Designing a minibinder for the BRCT domain of Chlamydia felis DNA ligase

The surface covered by this minibinder, on the BRCT domain of Chlamydia felis DNA ligase, comprised a charged loop, parts of two helices and the domain's C-terminal tail. All structures and binding outcomes here were predicted from models, and none was measured.

Target sequence: RASASCQGKTFVITGSLEKMTRSEAEASIRNCGGKVGSSVSKSINYLVVGKDPGSKLKKAQELQIPILNESDLLKILYPN

Starting binder, 68 residues: SREKRIIDFFKELAKSKDSEYKYAGHVFLNGMGSIRFMVRTARELLPDVSEKELELIKKLRKAIREAQ

In silico complex, binder last:
């Protein structure tokens, strides 16, 4: 089972993921103790950026929200 | 059998230290995940994998899902 490293963290996913389906990514985040948000705000912890991320990437950069790609997320969900 | 070869492959992936391979193994064994990613992973890692064996990935994952 994935670690509790997501505990208390809110993730927003934008763009298309290559390896995970969106619903699998969301379920995995929740299973490790995280939350999934729908919009970028200063209260979220991470934006997960897939292909063609749209305006959410720019907003996250403006708010200085840490950016994760899919590989980064997988390392959190399935740590070594 | 071809089926056993495929199932054993994903069982070994689920034990991997590589996060992406571990994900692939776990989701296959739970009847989930992207077929495209699983096929790509098998092409990369299974020696001399045949197209028939790759076609079994989708069939077996579906069977695992339906057995749950």
């Amino acid at each position: 089972r994935a670690s509790a490293s997501c505990q208390g963290k809110t993730f927003v996913i934008t763009g298309s993921l290559e390896k995970m389906t969106r619903s699998e990514a969301e379920a995995s985040i929740r299973n490790c103790g995280g939350k999934v948000g729908s919009s970028v705000s200063k209260s979220i912890n991470y934006l997960v950026v897939g292909k063609d991320p749209g305006s959410k990437l720019k907003k996250a950069q403006e708010l200085q929200i840490p950016i994760l790609n899919e590989s980064d997320l997988l390392k959190i969900l399935y740590p070594n | 059998s071809r089926e056993k070869r495929i199932i054993d492959f994903f069982k070994e992936l689920a034990k991997s230290k590589d996060s992406e391979y571990k994900y692939a193994g776990h989701v296959f064994l739970n009847g989930m995940g992207s077929i495209r990613f699983m096929v790509r992973t098998a092409r990369e890692l299974l020696p001399d994998v045949s197209e028939k064996e790759l076609e079994l990935i989708k069939k077996l994952r579906k069977a695992i899902r339906e057995a749950q």

The binder's second helix made most of the initial contacts. Its Ser19, Lys22, Tyr23 and His26 gathered around target Tyr78, while its Glu20 formed a salt bridge with target Lys19. In the following loop, Met32 and Gly33 met target Glu24. From the third helix, Phe37 rested against target Lys19 and Arg40 paired with target Glu18. Each mutant was made from the best design so far and compared with it.

On the first prediction, G33E with F37Q made binding much weaker. Binder Gly33 had hydrogen bonded through its backbone to target Glu24, so a glutamate there may have brought like charges together, while glutamine removed the ring beside target Lys19. The mutant could not be placed reliably, leaving both explanations tentative.

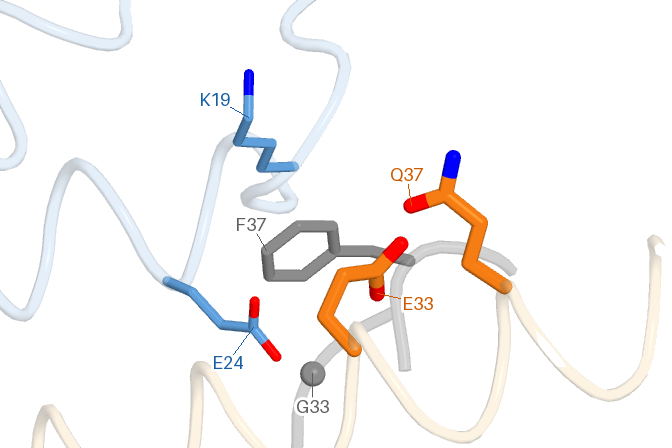
G33E and F37Q laid onto the earlier pose near target Lys19 and Glu24, with old side chains gray, new ones orange and target residues blue. Dashes in these pictures mark polar contacts in a single prediction; the text counts only contacts that most of the models share.

E20D and F37R modified the binder next, and its predicted affinity fell sharply, with no dependable binding geometry. Aspartate shortened the side chain that had paired with target Lys19, and arginine put a positive charge where Phe37 had touched that lysine. Either could have been costly.

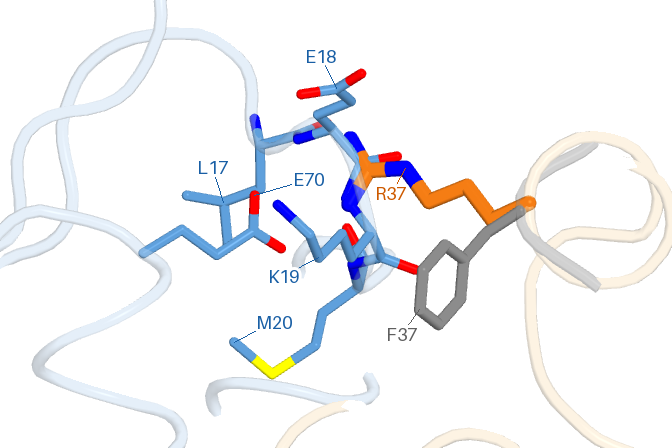
F37R laid onto the earlier pose, with target Leu17 through Met20 and Glu70.

The computed outcome of E20T with M32K was a greatly destabilized complex. Threonine could not retain the salt bridge from binder Glu20 to target Lys19. Lysine might have seemed a good partner for target Glu24, where Met32 had rested, but no trustworthy structure emerged to support that pairing.

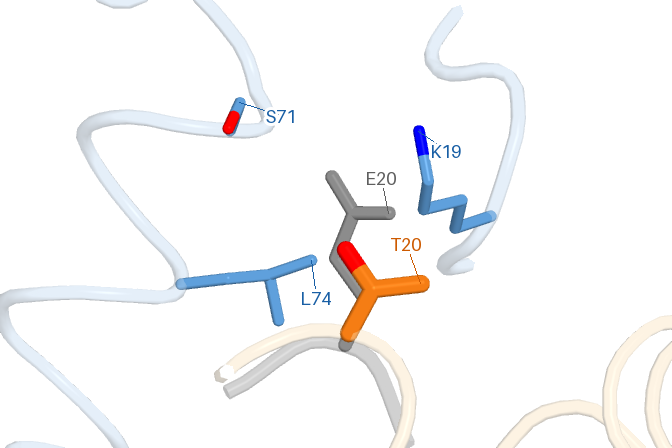
E20T with target Lys19, Ser71 and Leu74.

H26K and S34M were predicted to make binding far weaker. The binder gave up a ring that had leaned on target Tyr78 and enlarged a loop residue that had only grazed target Lys19 and Glu24. Lost packing or crowding was plausible, though the mutant's placement was uncertain.

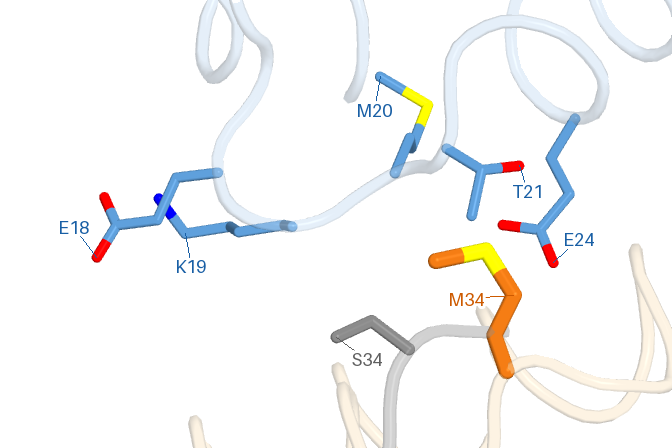
S34M laid onto the earlier pose, with target Glu18 through Thr21 and Glu24.

With Y23A and V27L in the second helix, modelled affinity rose greatly. Binder Tyr23 had touched target Lys19, Met20, Leu74 and Tyr78 and hydrogen bonded to Glu24 and the Lys19 backbone. Alanine kept only the Leu74 and Tyr78 contacts, and the new Leu27 just brushed the target. Binder Ser19 lost some packing, but Ser34 now hydrogen bonded to the backbone of target Glu18 and Lys19. Removing the bulky ring may have let the two loops settle together. Both changes were carried forward.

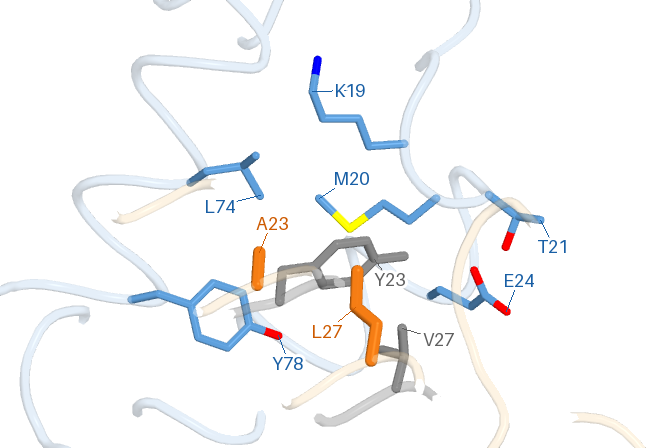
Y23A and V27L with target Lys19, Met20, Glu24, Leu74 and Tyr78.

K17Y with E20A strongly destabilized the predicted complex, leaving its arrangement unresolved. Binder Lys17, in a loop, had touched target Asn80. Alanine at binder position 20 removed the charge that paired with target Lys19, a possible cause that could not be separated from the new tyrosine.

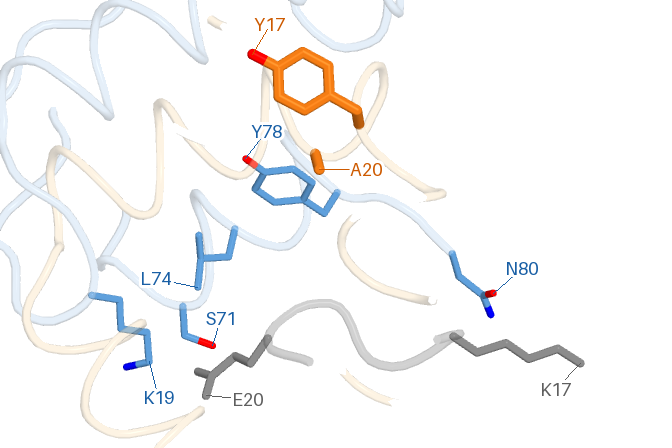
E20A and K17Y laid onto the earlier pose, with target Lys19, Ser71, Leu74, Tyr78 and Asn80.

According to the model, A23Y with R65K made binding much weaker. The restored tyrosine lay against target Leu74, Lys75 and Tyr78 and bonded to the Lys75 backbone, while binder Ser19 lost contacts and Lys22 shifted toward target Asn80. In the fourth helix, lysine did not maintain the salt bridge from binder Arg65 to target Glu24. Both the added bulk and the lost pairing may have mattered.

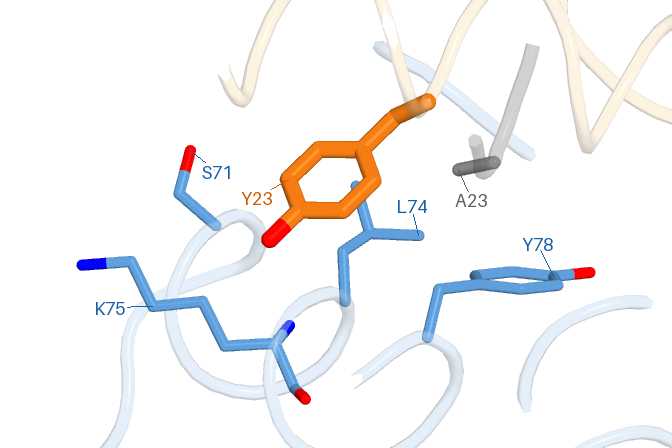
A23Y with target Ser71, Leu74, Lys75 and Tyr78.

The binder then received K22R and I35S, and its predicted affinity rose. Binder Lys22 had rested on target Tyr78 and bonded to the Pro79 backbone. Arginine instead bonded to the Tyr78 backbone and lay along Pro79 and Asn80, its broad guanidinium group perhaps suiting the exposed tail. Binder Leu27 settled against target Tyr78 as Ser19 and Ala23 lost their contacts with it. Binder position 35 made no lasting contact before or after, though an indirect effect remained possible. Both changes were kept.

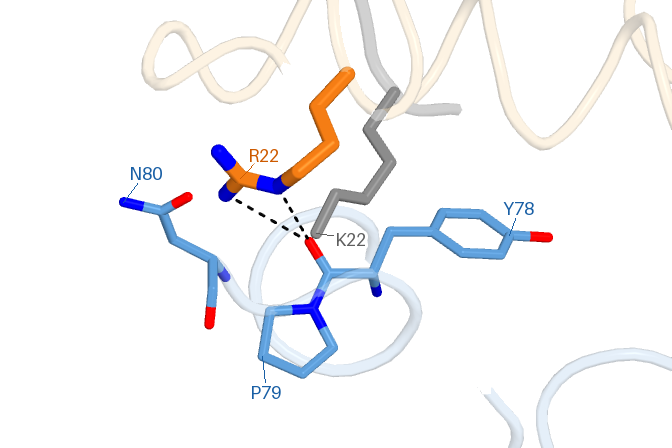
K22R with target Tyr78, Pro79 and Asn80.

The modelled result of S19W with M32D was a far less stable complex, with no convincing placement. Tryptophan may have been too large where binder Ser19 had met target Lys75, and aspartate risked repelling target Glu24, against which Met32 had packed.

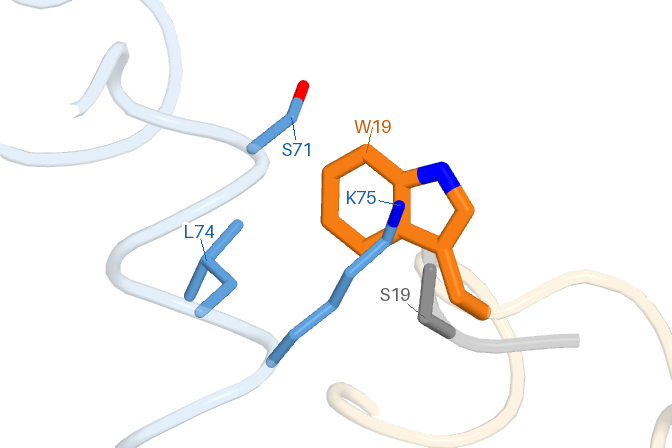
S19W with target Ser71, Leu74 and Lys75.

L27W with M32E was expected to weaken binding severely. A large indole replaced the leucine touching target Tyr78, and an acid again replaced the methionine beside target Glu24. Crowding and repulsion were reasonable guesses, but the model was too uncertain to show either.

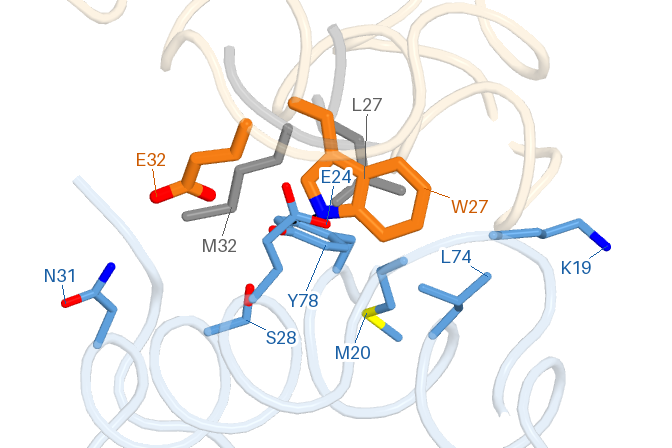
L27W and M32E with target residues including Lys19, Met20, Glu24 and Tyr78.

After R22A and A23W, computed affinity dropped steeply. Alanine lost arginine's hold on the target's tail, only skimming Asn80. Tryptophan spread beyond target Leu74 to Lys19, Ser71, Lys75 and Tyr78, while binder Ser19 lost its contact with Lys75. The broader footprint apparently did not make up for those losses, and its bulk may itself have hurt.

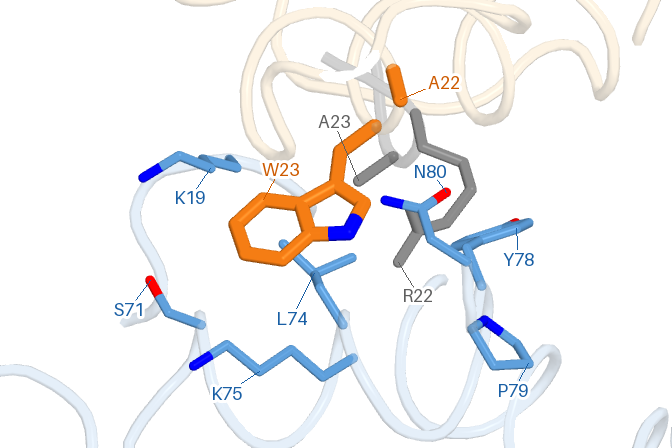
A23W and R22A with target Lys19, Ser71, Leu74, Lys75 and Tyr78 through Asn80.

The predicted effect of K17T with R22W was to destabilize the complex greatly. Binder Lys17 had scarcely reached target Asn80, whereas Arg22 had bonded to the tail's backbone. That made the arginine's loss the likelier cause, although no reliable structure was available to check.

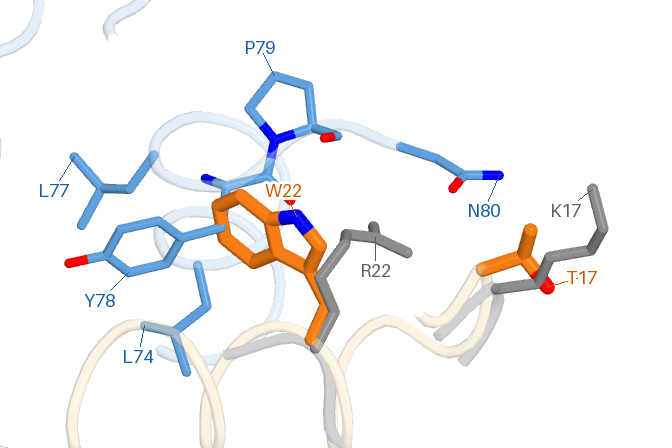
R22W and K17T laid onto the earlier pose, with target Leu74 and Leu77 through Asn80.

A23M and G33I made binding far weaker in the prediction, and the binder's position became unclear. Both enlarged small interface residues, Ala23 against target Leu74 and Gly33 against target Glu24. Branched isoleucine may also have restricted a loop shape that glycine allowed.

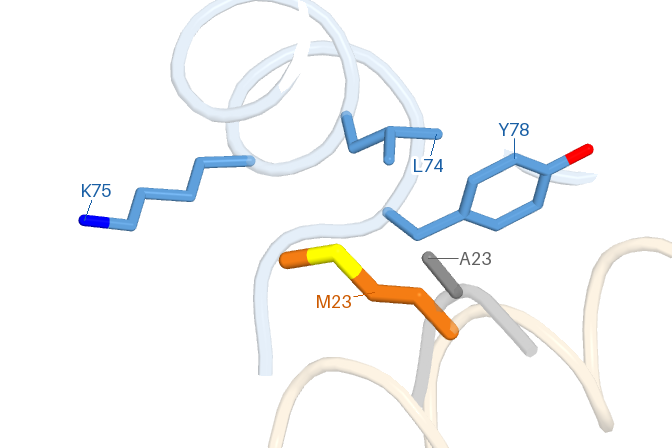
A23M with target Leu74, Lys75 and Tyr78.

M32R and G33K altered the binder's loop, and predicted affinity fell a long way. Despite their complementary charge, both new residues only brushed target Glu24, losing the earlier packing and backbone hydrogen bond. Binder Ser34 also lost its bonds to target Glu18 and Lys19. Although binder Ala23 gained contact with target Tyr78, and Phe37 with target Leu74, the loop's close fit seemed to matter more.

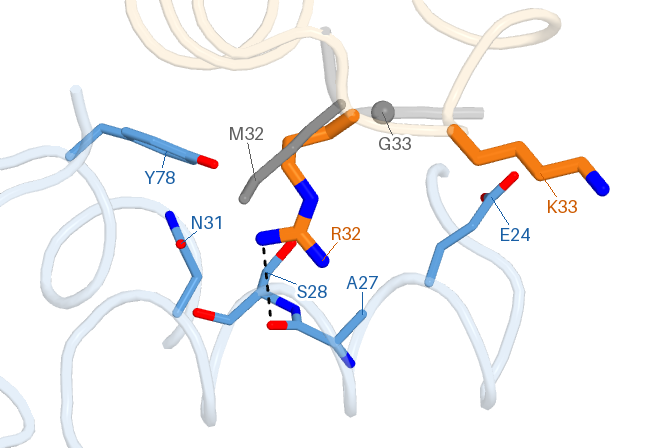
M32R and G33K with the old binder laid onto the new pose, beside target Glu24, Ala27, Ser28, Asn31 and Tyr78.

The outcome computed for H26R with A63K was a less stable complex. Arginine preserved histidine's packing against target Tyr78 and added a bond to the Asn80 backbone, but binder Arg22 lost touch with target Pro79. The arginines may have competed for the tail. Position 63, in the binder's fourth helix, made no persistent contact either way.

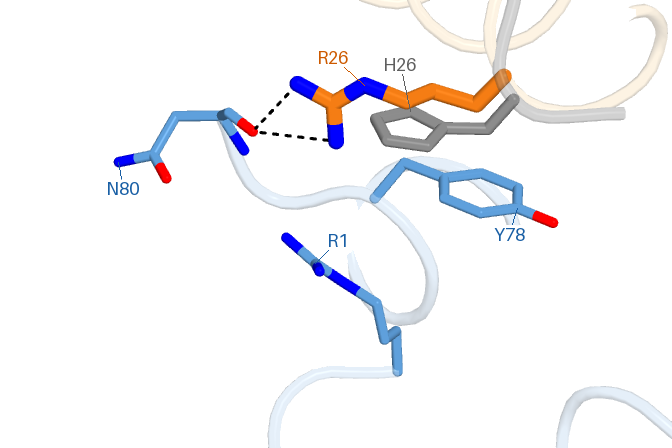
H26R with target Arg1, Tyr78 and Asn80.

E20Y with R40E was predicted to make binding much weaker. Tyrosine still touched target Lys19 but could not form the salt bridge. Replacing binder Arg40 removed a like charge near that lysine, yet Glu40 found no steady partner. The lost pairing may have outweighed both this relief and a new contact between binder Leu27 and target Met20.

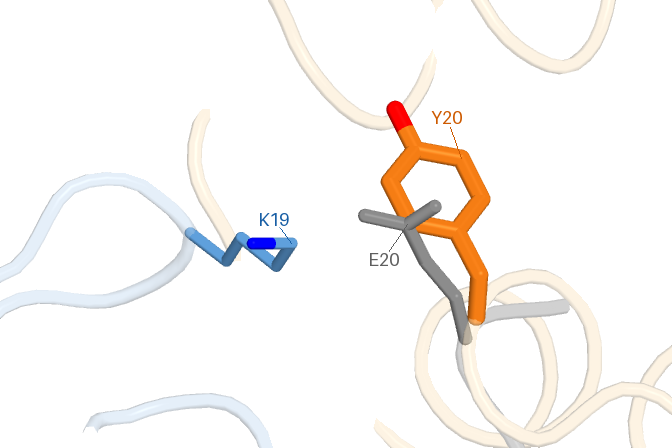
E20Y with target Lys19.

With E20D and R22K, the binder's modelled affinity fell sharply. Aspartate kept the salt bridge to target Lys19 and bonded to Ser71, but lost glutamate's packing against the lysine. Binder Lys22 touched target Tyr78 and bonded to Pro79 and Asn80, without lying along them as arginine had. Binder Arg40 no longer sat near target Lys19. These modest exchanges did not readily explain so large a drop.

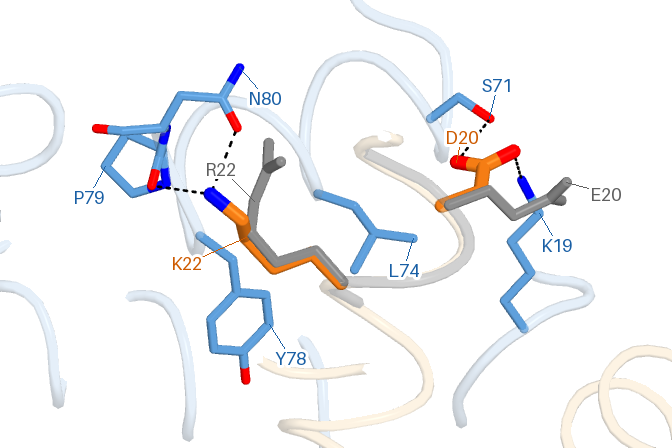
R22K and E20D with target Lys19, Ser71, Leu74 and Tyr78 through Asn80.

A23F with S34H destabilized the predicted complex. Phenylalanine reached past target Leu74 to Lys19, Ser71 and Lys75. Histidine kept serine's backbone bond to target Lys19 and traded the Glu18 bond for bonds to Leu17 and Met20. However, binder Ser19 and Glu20 lost packing, and Leu27 left target Tyr78 for Lys19, Met20 and Leu74, suggesting that the larger residues gained contacts at their neighbors' expense.

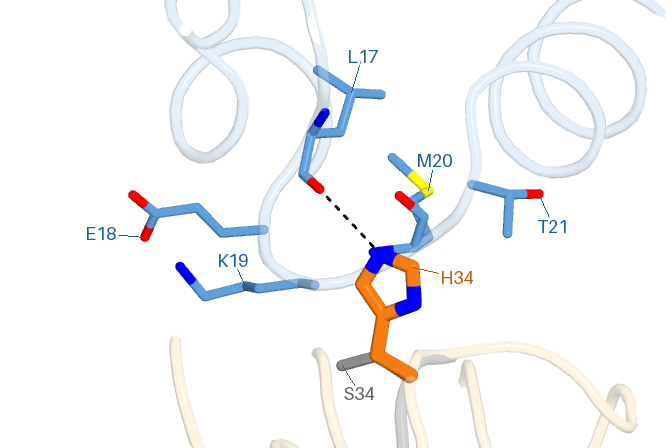
S34H with target Leu17 through Thr21.

The best design overall carried Y23A, V27L, K22R and I35S. It had a confidently modelled interface and was predicted to bind far better than the start.

Final sequence: SREKRIIDFFKELAKSKDSEYRAAGHLFLNGMGSSRFMVRTARELLPDVSEKELELIKKLRKAIREAQ

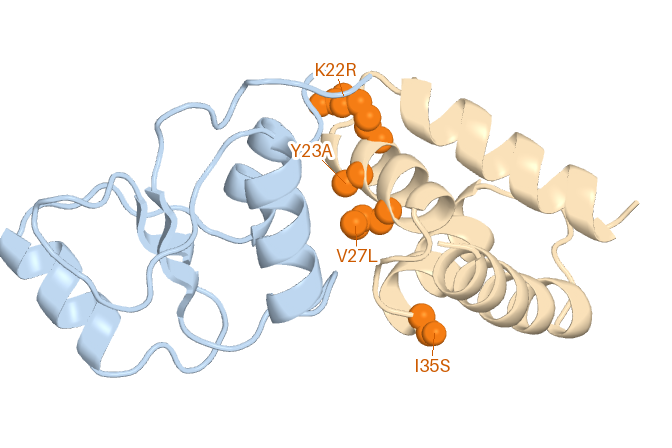
The whole final complex, with the target pale blue, the binder pale orange and side chains that differ from the start as orange spheres.

Because changes came in pairs, the preference at any single position remained an inference. Along the binder's second helix, the predictions favored small residues at 19 and 23 against target Lys75 and Leu74, glutamate at 20 to pack and pair with target Lys19, and arginine at 22 along the target's tail. Binder His26 and Leu27 supplied a ring and a medium hydrophobic side chain against target Tyr78.

In the binder's loop, they favored uncharged Met32 and Gly33 beside target Glu24, and a small hydrogen bonding Ser34 against the backbone of target Glu18 and Lys19. Binder Phe37 on target Lys19 and binder Arg65 paired with target Glu24 supported that arrangement. The predictions argued against bulk at binder positions 19, 23, 33 and 34, charge of either sign at 32 or 33, and replacing Glu20 or Arg22, even with residues of the same charge.